Editing a nanobody against an SgcJ/EcaC family oxidoreductase

The starting design was a nanobody that leaned mainly on its CDR2, set against strands and neighboring loops of the target, an SgcJ/EcaC family oxidoreductase from an Acidobacteriota bacterium. All structures and effects on binding described here were computed, and none was measured.

Target sequence: MSATYDAIQAGNANFMAAFQRGDAAGVAACYTADGQLLPPGSTPLSGTANITAFWQGAMSLGIKSAQLATQSIEERGDLAVEVGQYTLDIQPDGTAAMTDIGKYVVVWKNDGGTWKLHVDIWNTNNPA

Starting nanobody: EVQLVESGGGLVQAGGSLRLSCVASGIISAGNLLAWYRQPPGNERDWVATIYMSLKSYADSVKGRFTVSRDNAKNTLYLQMNSLEPEDTATYYCWDYNNKIWGQGTLVTVSS

Predicted structure:
């Protein structure tokens, strides 16, 4: 496994752990300061404050956890492209659990020796 | 601003069917987490069903009898209620988790 692969696995682990504990700011810290989210049904969101607000909103809606599984990584210098599968566990209080499985592409950026999520796009595998 | 208006309630005999609608006055996206709740007379609101994109979940008491669905082009959430029982008598509300708004409710009365 490459050093970049290991760094991206560590970054994804940090993301998942922050999400599990309900720490939206911790999730946003996994992104570069000028990072972008491209969520389904939304225009792009940029920067730490907007990324924090997005993930806080997701947690408040009842999204309890995110599992990230890398399928491929292609490294180009200070950038790397990850394709992966996500699993979201969704359970608003007092309801039955739901599981959303989908796919993502993340452009990672080496930011001063640390690999961070730079551009993050995803959508569900479920039919429309 | 978004407003939710339920309709389709009424009096129905046990074993019958009704289809409830919840129409949004603003745009609700496919990514909104939407739900049906019901409030039986003299009781608290109880969760009935949730829909997120094509994912659906149901309270045990309604599984196999009720189906939630959405038509995003019409900004409408539906609840198809089959095999109705007197215990299903309640005011039914739609709920939008993203906008944190309730509809006004529609009364369903199931007679024996």
């Amino acid at each position: 496994m490459s050093a970049t692969y290991d760094a991206i696995q560590a970054g994804n682990a940090n993301f998942m752990a922050a999400f599990q504990r309900g720490d939206a700011a911790g999730v946003a810290a996994c992104y570069t300061a000028d990072g972008q989210l491209l969520p389904p049904g939304s225009t792009p969101l940029s920067g730490t404050a907007n990324i924090t607000a997005f993930w806080q909103g997701a947690m408040s809606l009842g999204i309890k956890s995110a599992q990230l599984a890398t399928q491929s990584i292609e490294e180009r210098g200070d950038l790397a492209v990850e394709v992966g599968q996500y699993t979201l566990d969704i359970q608003p209080d007092g309801t039955a659990a739901m599981t959303d499985i989908g796919k993502y592409v993340v452009v990672w950026k080496n930011d001063g020796g640390t690999w961070k999520l730079h551009v993050d796009i995803w959508n569900t595998n479920n039919p429309a | 601003e978004v407003q939710l208006v339920e309709s389709g309630g009424g009096l129905v005999q046990a074993g019958g069917s009704l289809r409830l609608s919840c129409v949004a006055s603003g745009i609700i996206s496919a990514g909104n987490l939407l739900a049906w709740y019901r409030q039986p007379p003299g009781n608290e609101r109880d969760w009935v069903a949730t829909i997120y994109m094509s994912l659906k979940s149901y309270a045990d008491s309604v599984k196999g009898r009720f189906t939630v669905s959405r038509d995003n082009a019409k900004n409408t959430l539906y609840l198809q209620m089959n095999s109705l029982e007197p215990e299903d008598t309640a005011t039914y509300y739609c709920w939008d988790y993203n906008n944190k708004i309730w509809g006004q409710g529609t009364l369903v009365t199931v007679s024996s």

Numbering runs sequentially along each chain, not by an antibody scheme. In CDR2, Thr50 and Ser57 met target Met98, while Tyr52 through Leu55 covered target Ile90, Asp100, Thr124, Asn126 and Pro127. Binder Leu33 and Tyr97 shared target Pro92, binder Asn98 reached target Leu61, and framework Trp47 lay against target Thr95 and Ala96. Each trial was compared with the parent sequence, meaning the best design up to that point.

The first trial, L33W, replaced the CDR1 leucine resting on target Pro92. It seemed to diminish predicted affinity, and the variant could not be placed with confidence. An indole may have been too bulky for that spot.

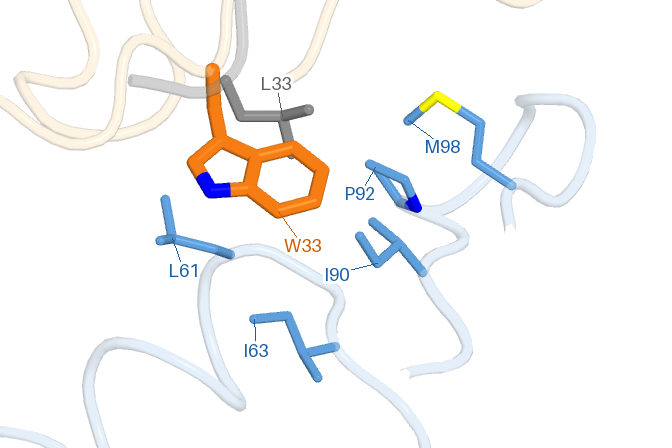
L33W laid onto the earlier pose near target Leu61, Ile90 and Pro92, with the old side chain gray, the new one orange and the target blue. These views use one predicted model apiece and draw its polar contacts as dashes; only those that persist from model to model count as bonds in the text.

S57L changed the small CDR2 serine beside target Met98. It was strongly unfavorable for modelled binding, and no reliable pose emerged. Leucine would normally suit a methionine neighbor, so I suspect it lacked room.

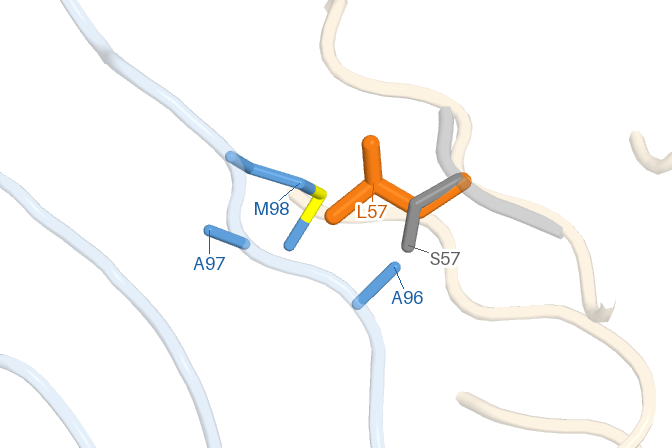
S57L laid onto the earlier pose by target Ala96, Ala97 and Met98.

T50P+Y52N+L55H altered three CDR2 residues, which touched target Met98, Ile90 and Asp100, and Asp100 and Asn126, respectively. For this variant, the predicted strength of binding shrank sharply, and its placement was uncertain. Proline can disrupt a strand and asparagine gives up a ring, but the effects could not be separated.

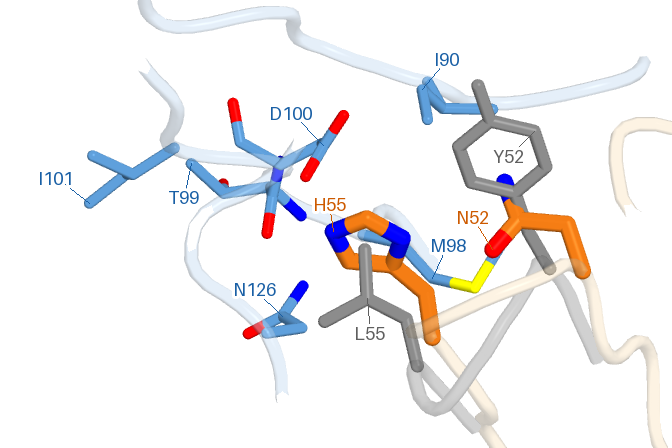
Y52N and L55H laid onto the earlier pose near target Ile90, Asp100 and Asn126.

Y52F took only the hydroxyl from the tyrosine lying against target Ile90 and Asp100. It seemed to diminish computed affinity greatly, leaving no trustworthy pose. The parent showed no hydrogen bond from this residue, so the contacts did not explain the drop.

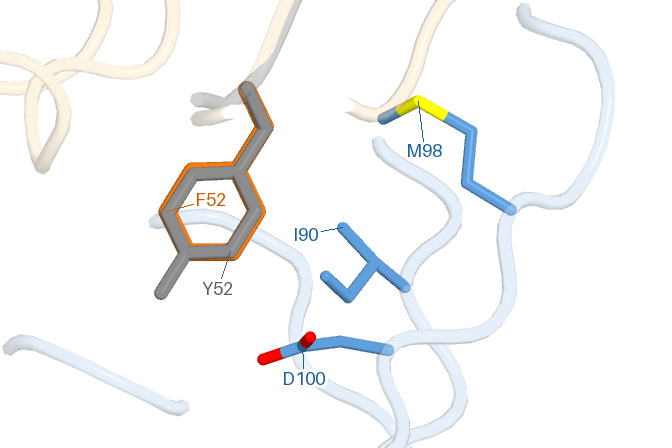
Y52F laid onto the earlier pose beside target Ile90, Met98 and Asp100.

L55Y put an aromatic ring where leucine met target Asp100 and Asn126. It was unfavorable for predicted binding, and the pose became doubtful. A long, rigid side chain may have fitted poorly between those polar residues.

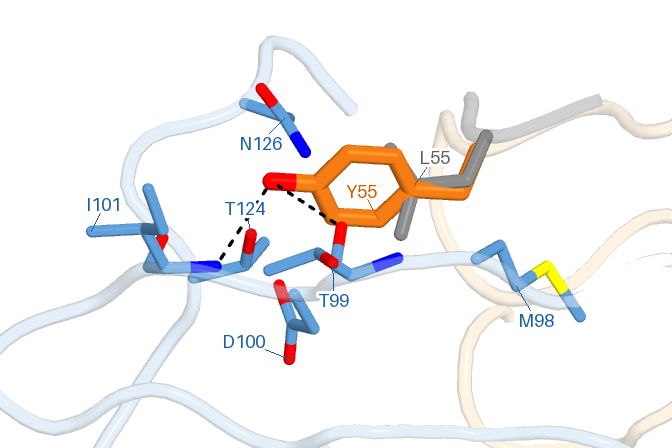
L55Y near target Thr99, Asp100 and Asn126.

Y97F removed the hydroxyl from the CDR3 tyrosine resting on target Pro92. For this variant, the modelled strength of binding grew, and it became the parent sequence. Phe97 kept the same contact. Aromatic faces stack well on proline, and the hydroxyl was probably unnecessary there.

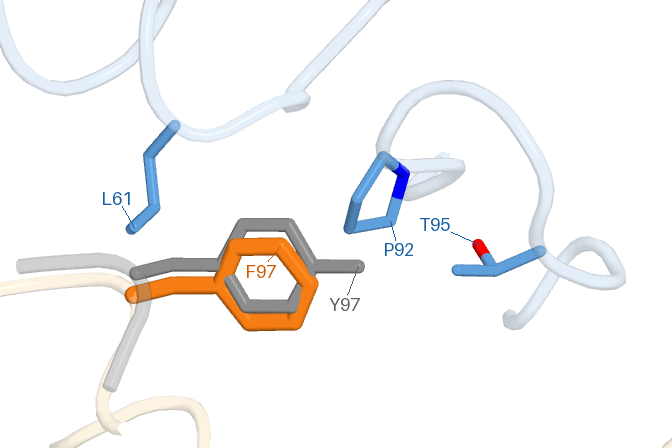
Y97F with target Leu61, Pro92 and Thr95.

G31F added a side chain at a CDR1 position that had no steady contact with the target. It seemed to enhance predicted affinity and was carried forward. Phe31 reached target Pro40 and Gly41, and binder Met53 picked up target Ala128. The ring probably helped by covering previously unused surface.

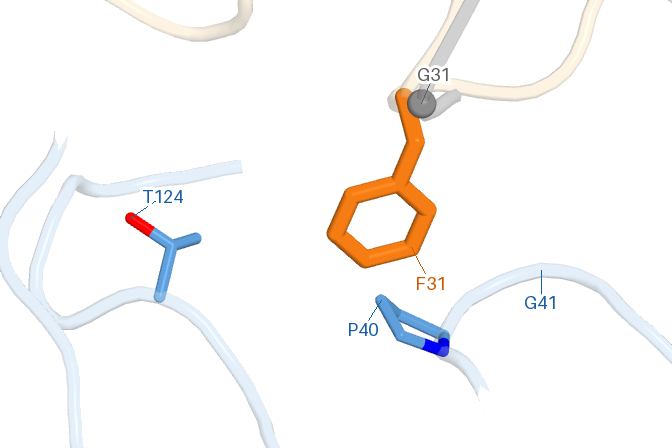
G31F by target Pro40, Gly41 and Thr124.

S57L was then tried in this parent, where the serine touched target Ala96 as well as Met98. It was strongly unfavorable for computed binding, again without a dependable pose. The same result in two backgrounds supported the idea of a tight space.

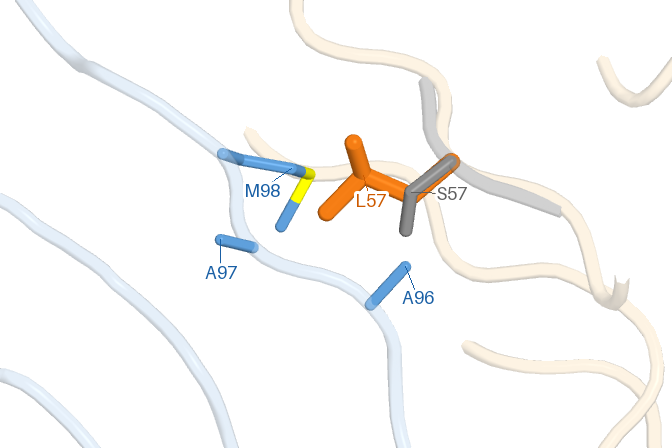
S57L overlaid on its parent's pose next to target Ala96 and Met98.

F31G+Y52F+M53Q changed the residues contacting target Pro40 and Gly41, Ile90 and Asp100, and Ala128, respectively. For this variant, the predicted strength of binding shrank. Gly31 had no steady partner, Phe52 kept the tyrosine's contacts, Gln53 met target Thr124, and binder Ser57 lost target Ala96. Undoing G31F plausibly contributed, though the other edits may have too.

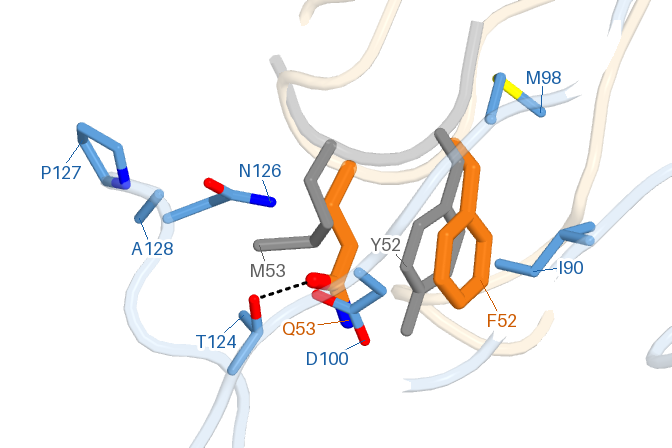
Y52F and M53Q near target Ile90, Asp100 and Thr124.

M53N+S54G+L55S rewrote the tip of CDR2, where Met53 touched target Ala128, Ser54 grazed Asn126 and Pro127, and Leu55 lay against Asp100 and Asn126. The combination seemed to enhance modelled affinity and became the parent sequence. Asn53 met target Thr124 and made a backbone hydrogen bond with Asn126, which Gly54 only brushed. Ser55 hydrogen-bonded to target Asn126 and the backbone of Thr99. Binder Phe31 also moved from target Pro40 and Gly41 to a hydrophobic patch of Phe54, Ala58, Leu61 and Ile63. Small polar residues probably suited the polar surface under CDR2 better than greasy ones, but no single edit could be credited.

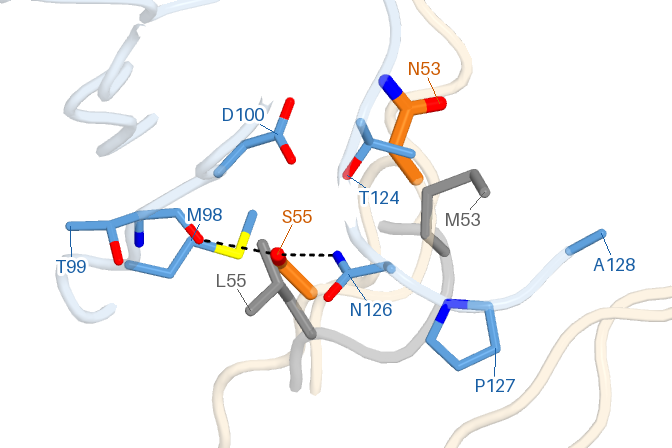
M53N and L55S with target Thr99, Asp100, Thr124 and Asn126.

Y52F was next made alone in this parent, whose tyrosine still touched target Ile90 and Asp100. It was roughly neutral for predicted binding and was not kept. Phe52 retained both contacts and added target Ile63 and Leu88. The hydroxyl looked dispensable here, unlike in the starting design, so its importance apparently depended on the surrounding sequence.

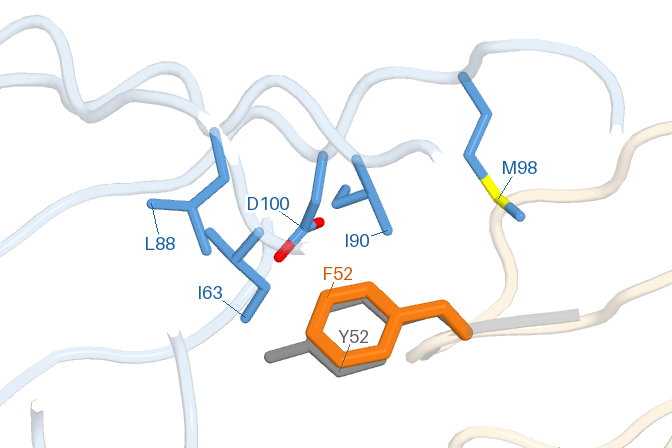
Y52F among target Ile63, Leu88, Ile90 and Asp100.

F31W enlarged the ring sitting on target Phe54, Ala58, Leu61 and Ile63. For this variant, the computed strength of binding persisted, and the parent stayed. Trp31 made no steady contact and binder Asn98 lost target Leu61, while binder Tyr52 gained target Ile63 and Leu88. That rearrangement may have offset the losses.

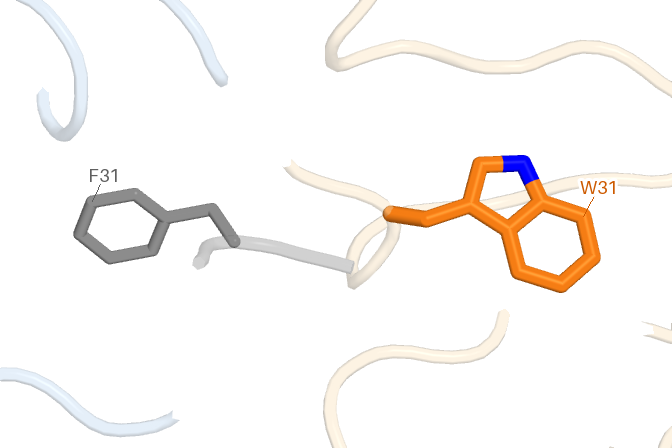
F31W with the old binder laid onto the new pose, and no target residue close enough to draw.

Y52W enlarged the ring against target Ile90 and Asp100. It seemed to leave predicted affinity about intact and was not adopted. Trp52 added target Ile63 and Leu88, but binder Phe31 slid back to target Pro40 and Gly41, leaving Phe54, Ala58 and Leu61. The two rings may have been competing for the same hydrophobic area.

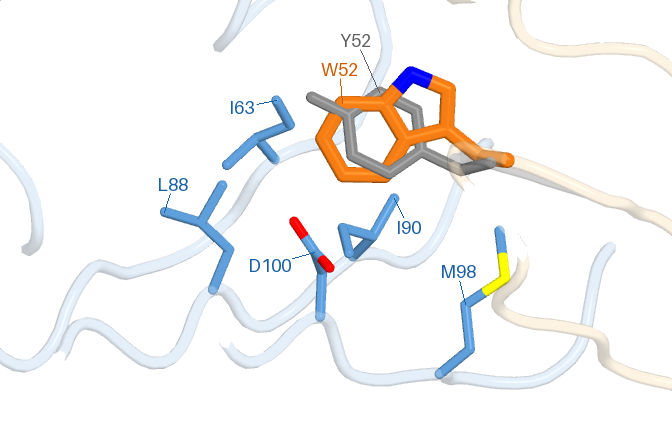
Y52W among target Ile63, Leu88, Ile90 and Asp100.

F31Y+Y52N+G54V changed the ring on the hydrophobic patch, the ring on target Ile90 and Asp100, and the glycine skimming target Asn126. It was strongly unfavorable for modelled binding. Tyr31 moved to target Pro40 and Thr124, Asn52 touched only target Met98, and Val54 met target Asn126 and Pro127. Binder Asn53 lost both its Thr124 contact and its hydrogen bond. Lost aromatic packing and a disturbed CDR2 tip were both plausible causes.

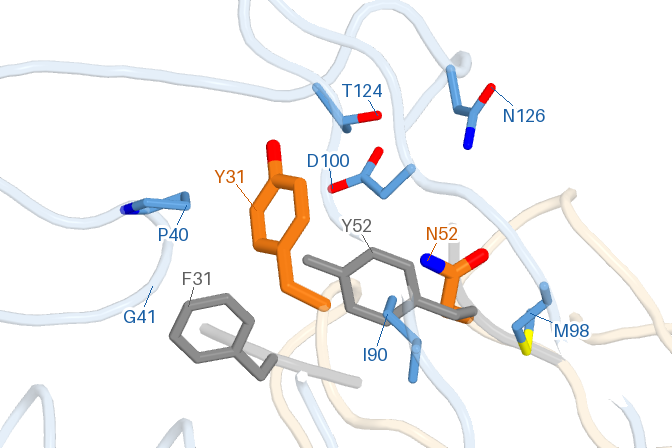
F31Y and Y52N near target Pro40, Met98 and Thr124, with the old binder laid onto the new pose.

F97W offered a larger ring where phenylalanine rested on target Pro92. For this variant, the predicted strength of binding persisted, and the parent was retained. Trp97 still touched only the proline, which one six-membered ring probably covered well enough.

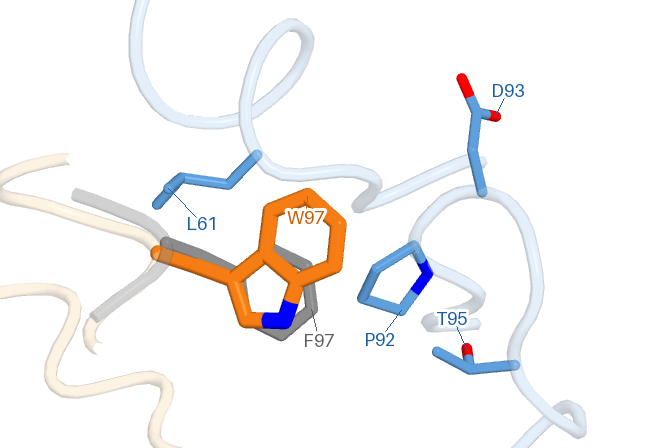
F97W with target Leu61, Pro92 and Thr95.

G54S+S55K+Y58W replaced the glycine near target Asn126, the serine bonded to target Thr99 and Asn126, and a tyrosine that just brushed target Ala96. It seemed to diminish computed affinity greatly. Ser54 and Trp58 made only glancing contacts, and Lys55 lay against Thr99 and Asn126 without the serine's hydrogen bonds. Binder Asn53 lost its backbone bond as well, and Ser57 lost target Ala96. The collapse of that polar network was a likely cause, though no edit was isolated.

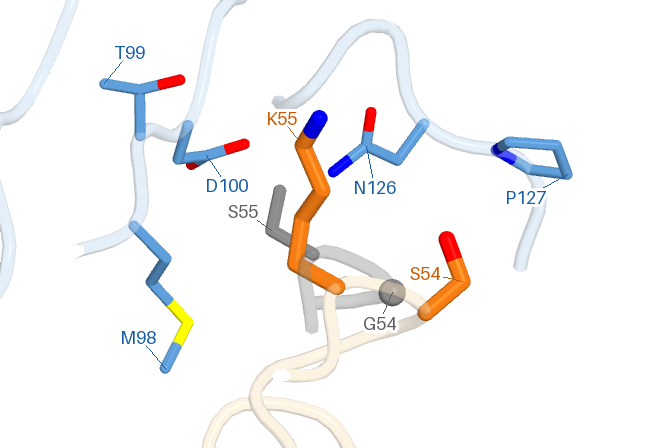
G54S and S55K near target Thr99, Asn126 and Pro127.

L33S+N53S+F97I changed the leucine that by now touched target Leu61, Ile90 and Pro92, the asparagine at target Thr124 and Asn126, and the ring on Pro92. It was strongly unfavorable for predicted binding, and no convincing pose remained. Shrinking both partners of Pro92 may have weakened the hydrophobic center, although N53S could also have contributed.

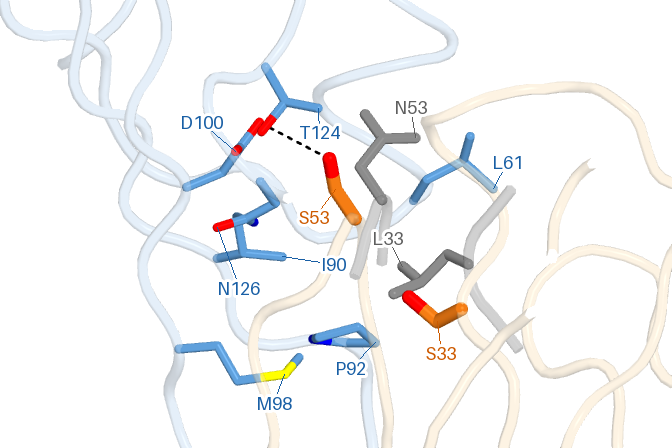
L33S and N53S laid onto the earlier pose near target Leu61, Pro92, Thr124 and Asn126.

The best design overall was therefore G31F+M53N+S54G+L55S+Y97F. It had a confidently modelled interface and was predicted to bind far better than the start.

Final nanobody: EVQLVESGGGLVQAGGSLRLSCVASGIISAFNLLAWYRQPPGNERDWVATIYNGSKSYADSVKGRFTVSRDNAKNTLYLQMNSLEPEDTATYYCWDFNNKIWGQGTLVTVSS

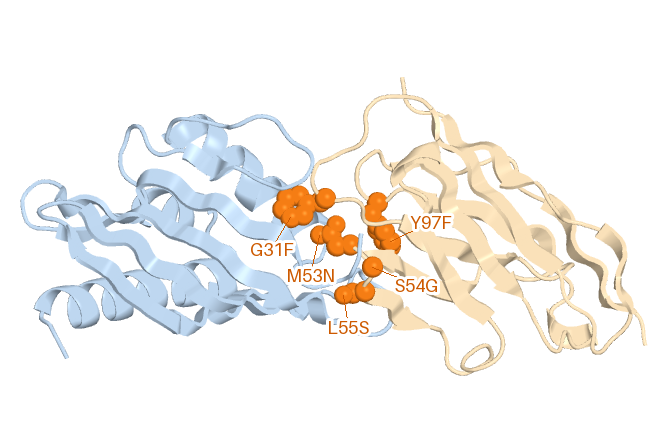
The whole final complex, with the target pale blue, the binder pale orange and side chains that differ from the start as orange spheres.

Taken together, the predictions favored hydrophobic cover on one side of the site and small polar residues on the other. The hydrophobic side was served by binder Phe31 at target Phe54, Ala58, Leu61 and Ile63, by Leu33 at target Leu61, Ile90 and Pro92, and by phenylalanine or tryptophan at binder position 97 over that proline. Binder position 52 favored an aromatic ring against target Ile90 and Asp100, with tyrosine the safest across backgrounds. On the polar side, binder Asn53, Gly54 and Ser55 worked as a set, providing hydrogen bonds to target Thr99 and Asn126. Binder Thr50 and Ser57 at target Met98, Trp47 at target Thr95 and Ala96, and Asn98 at target Leu61 completed the interface. The predictions argued against tryptophan at binder position 33, leucine at 57 and large side chains at 55, while swapping in tryptophan at 31, 52 or 97 brought no clear gain.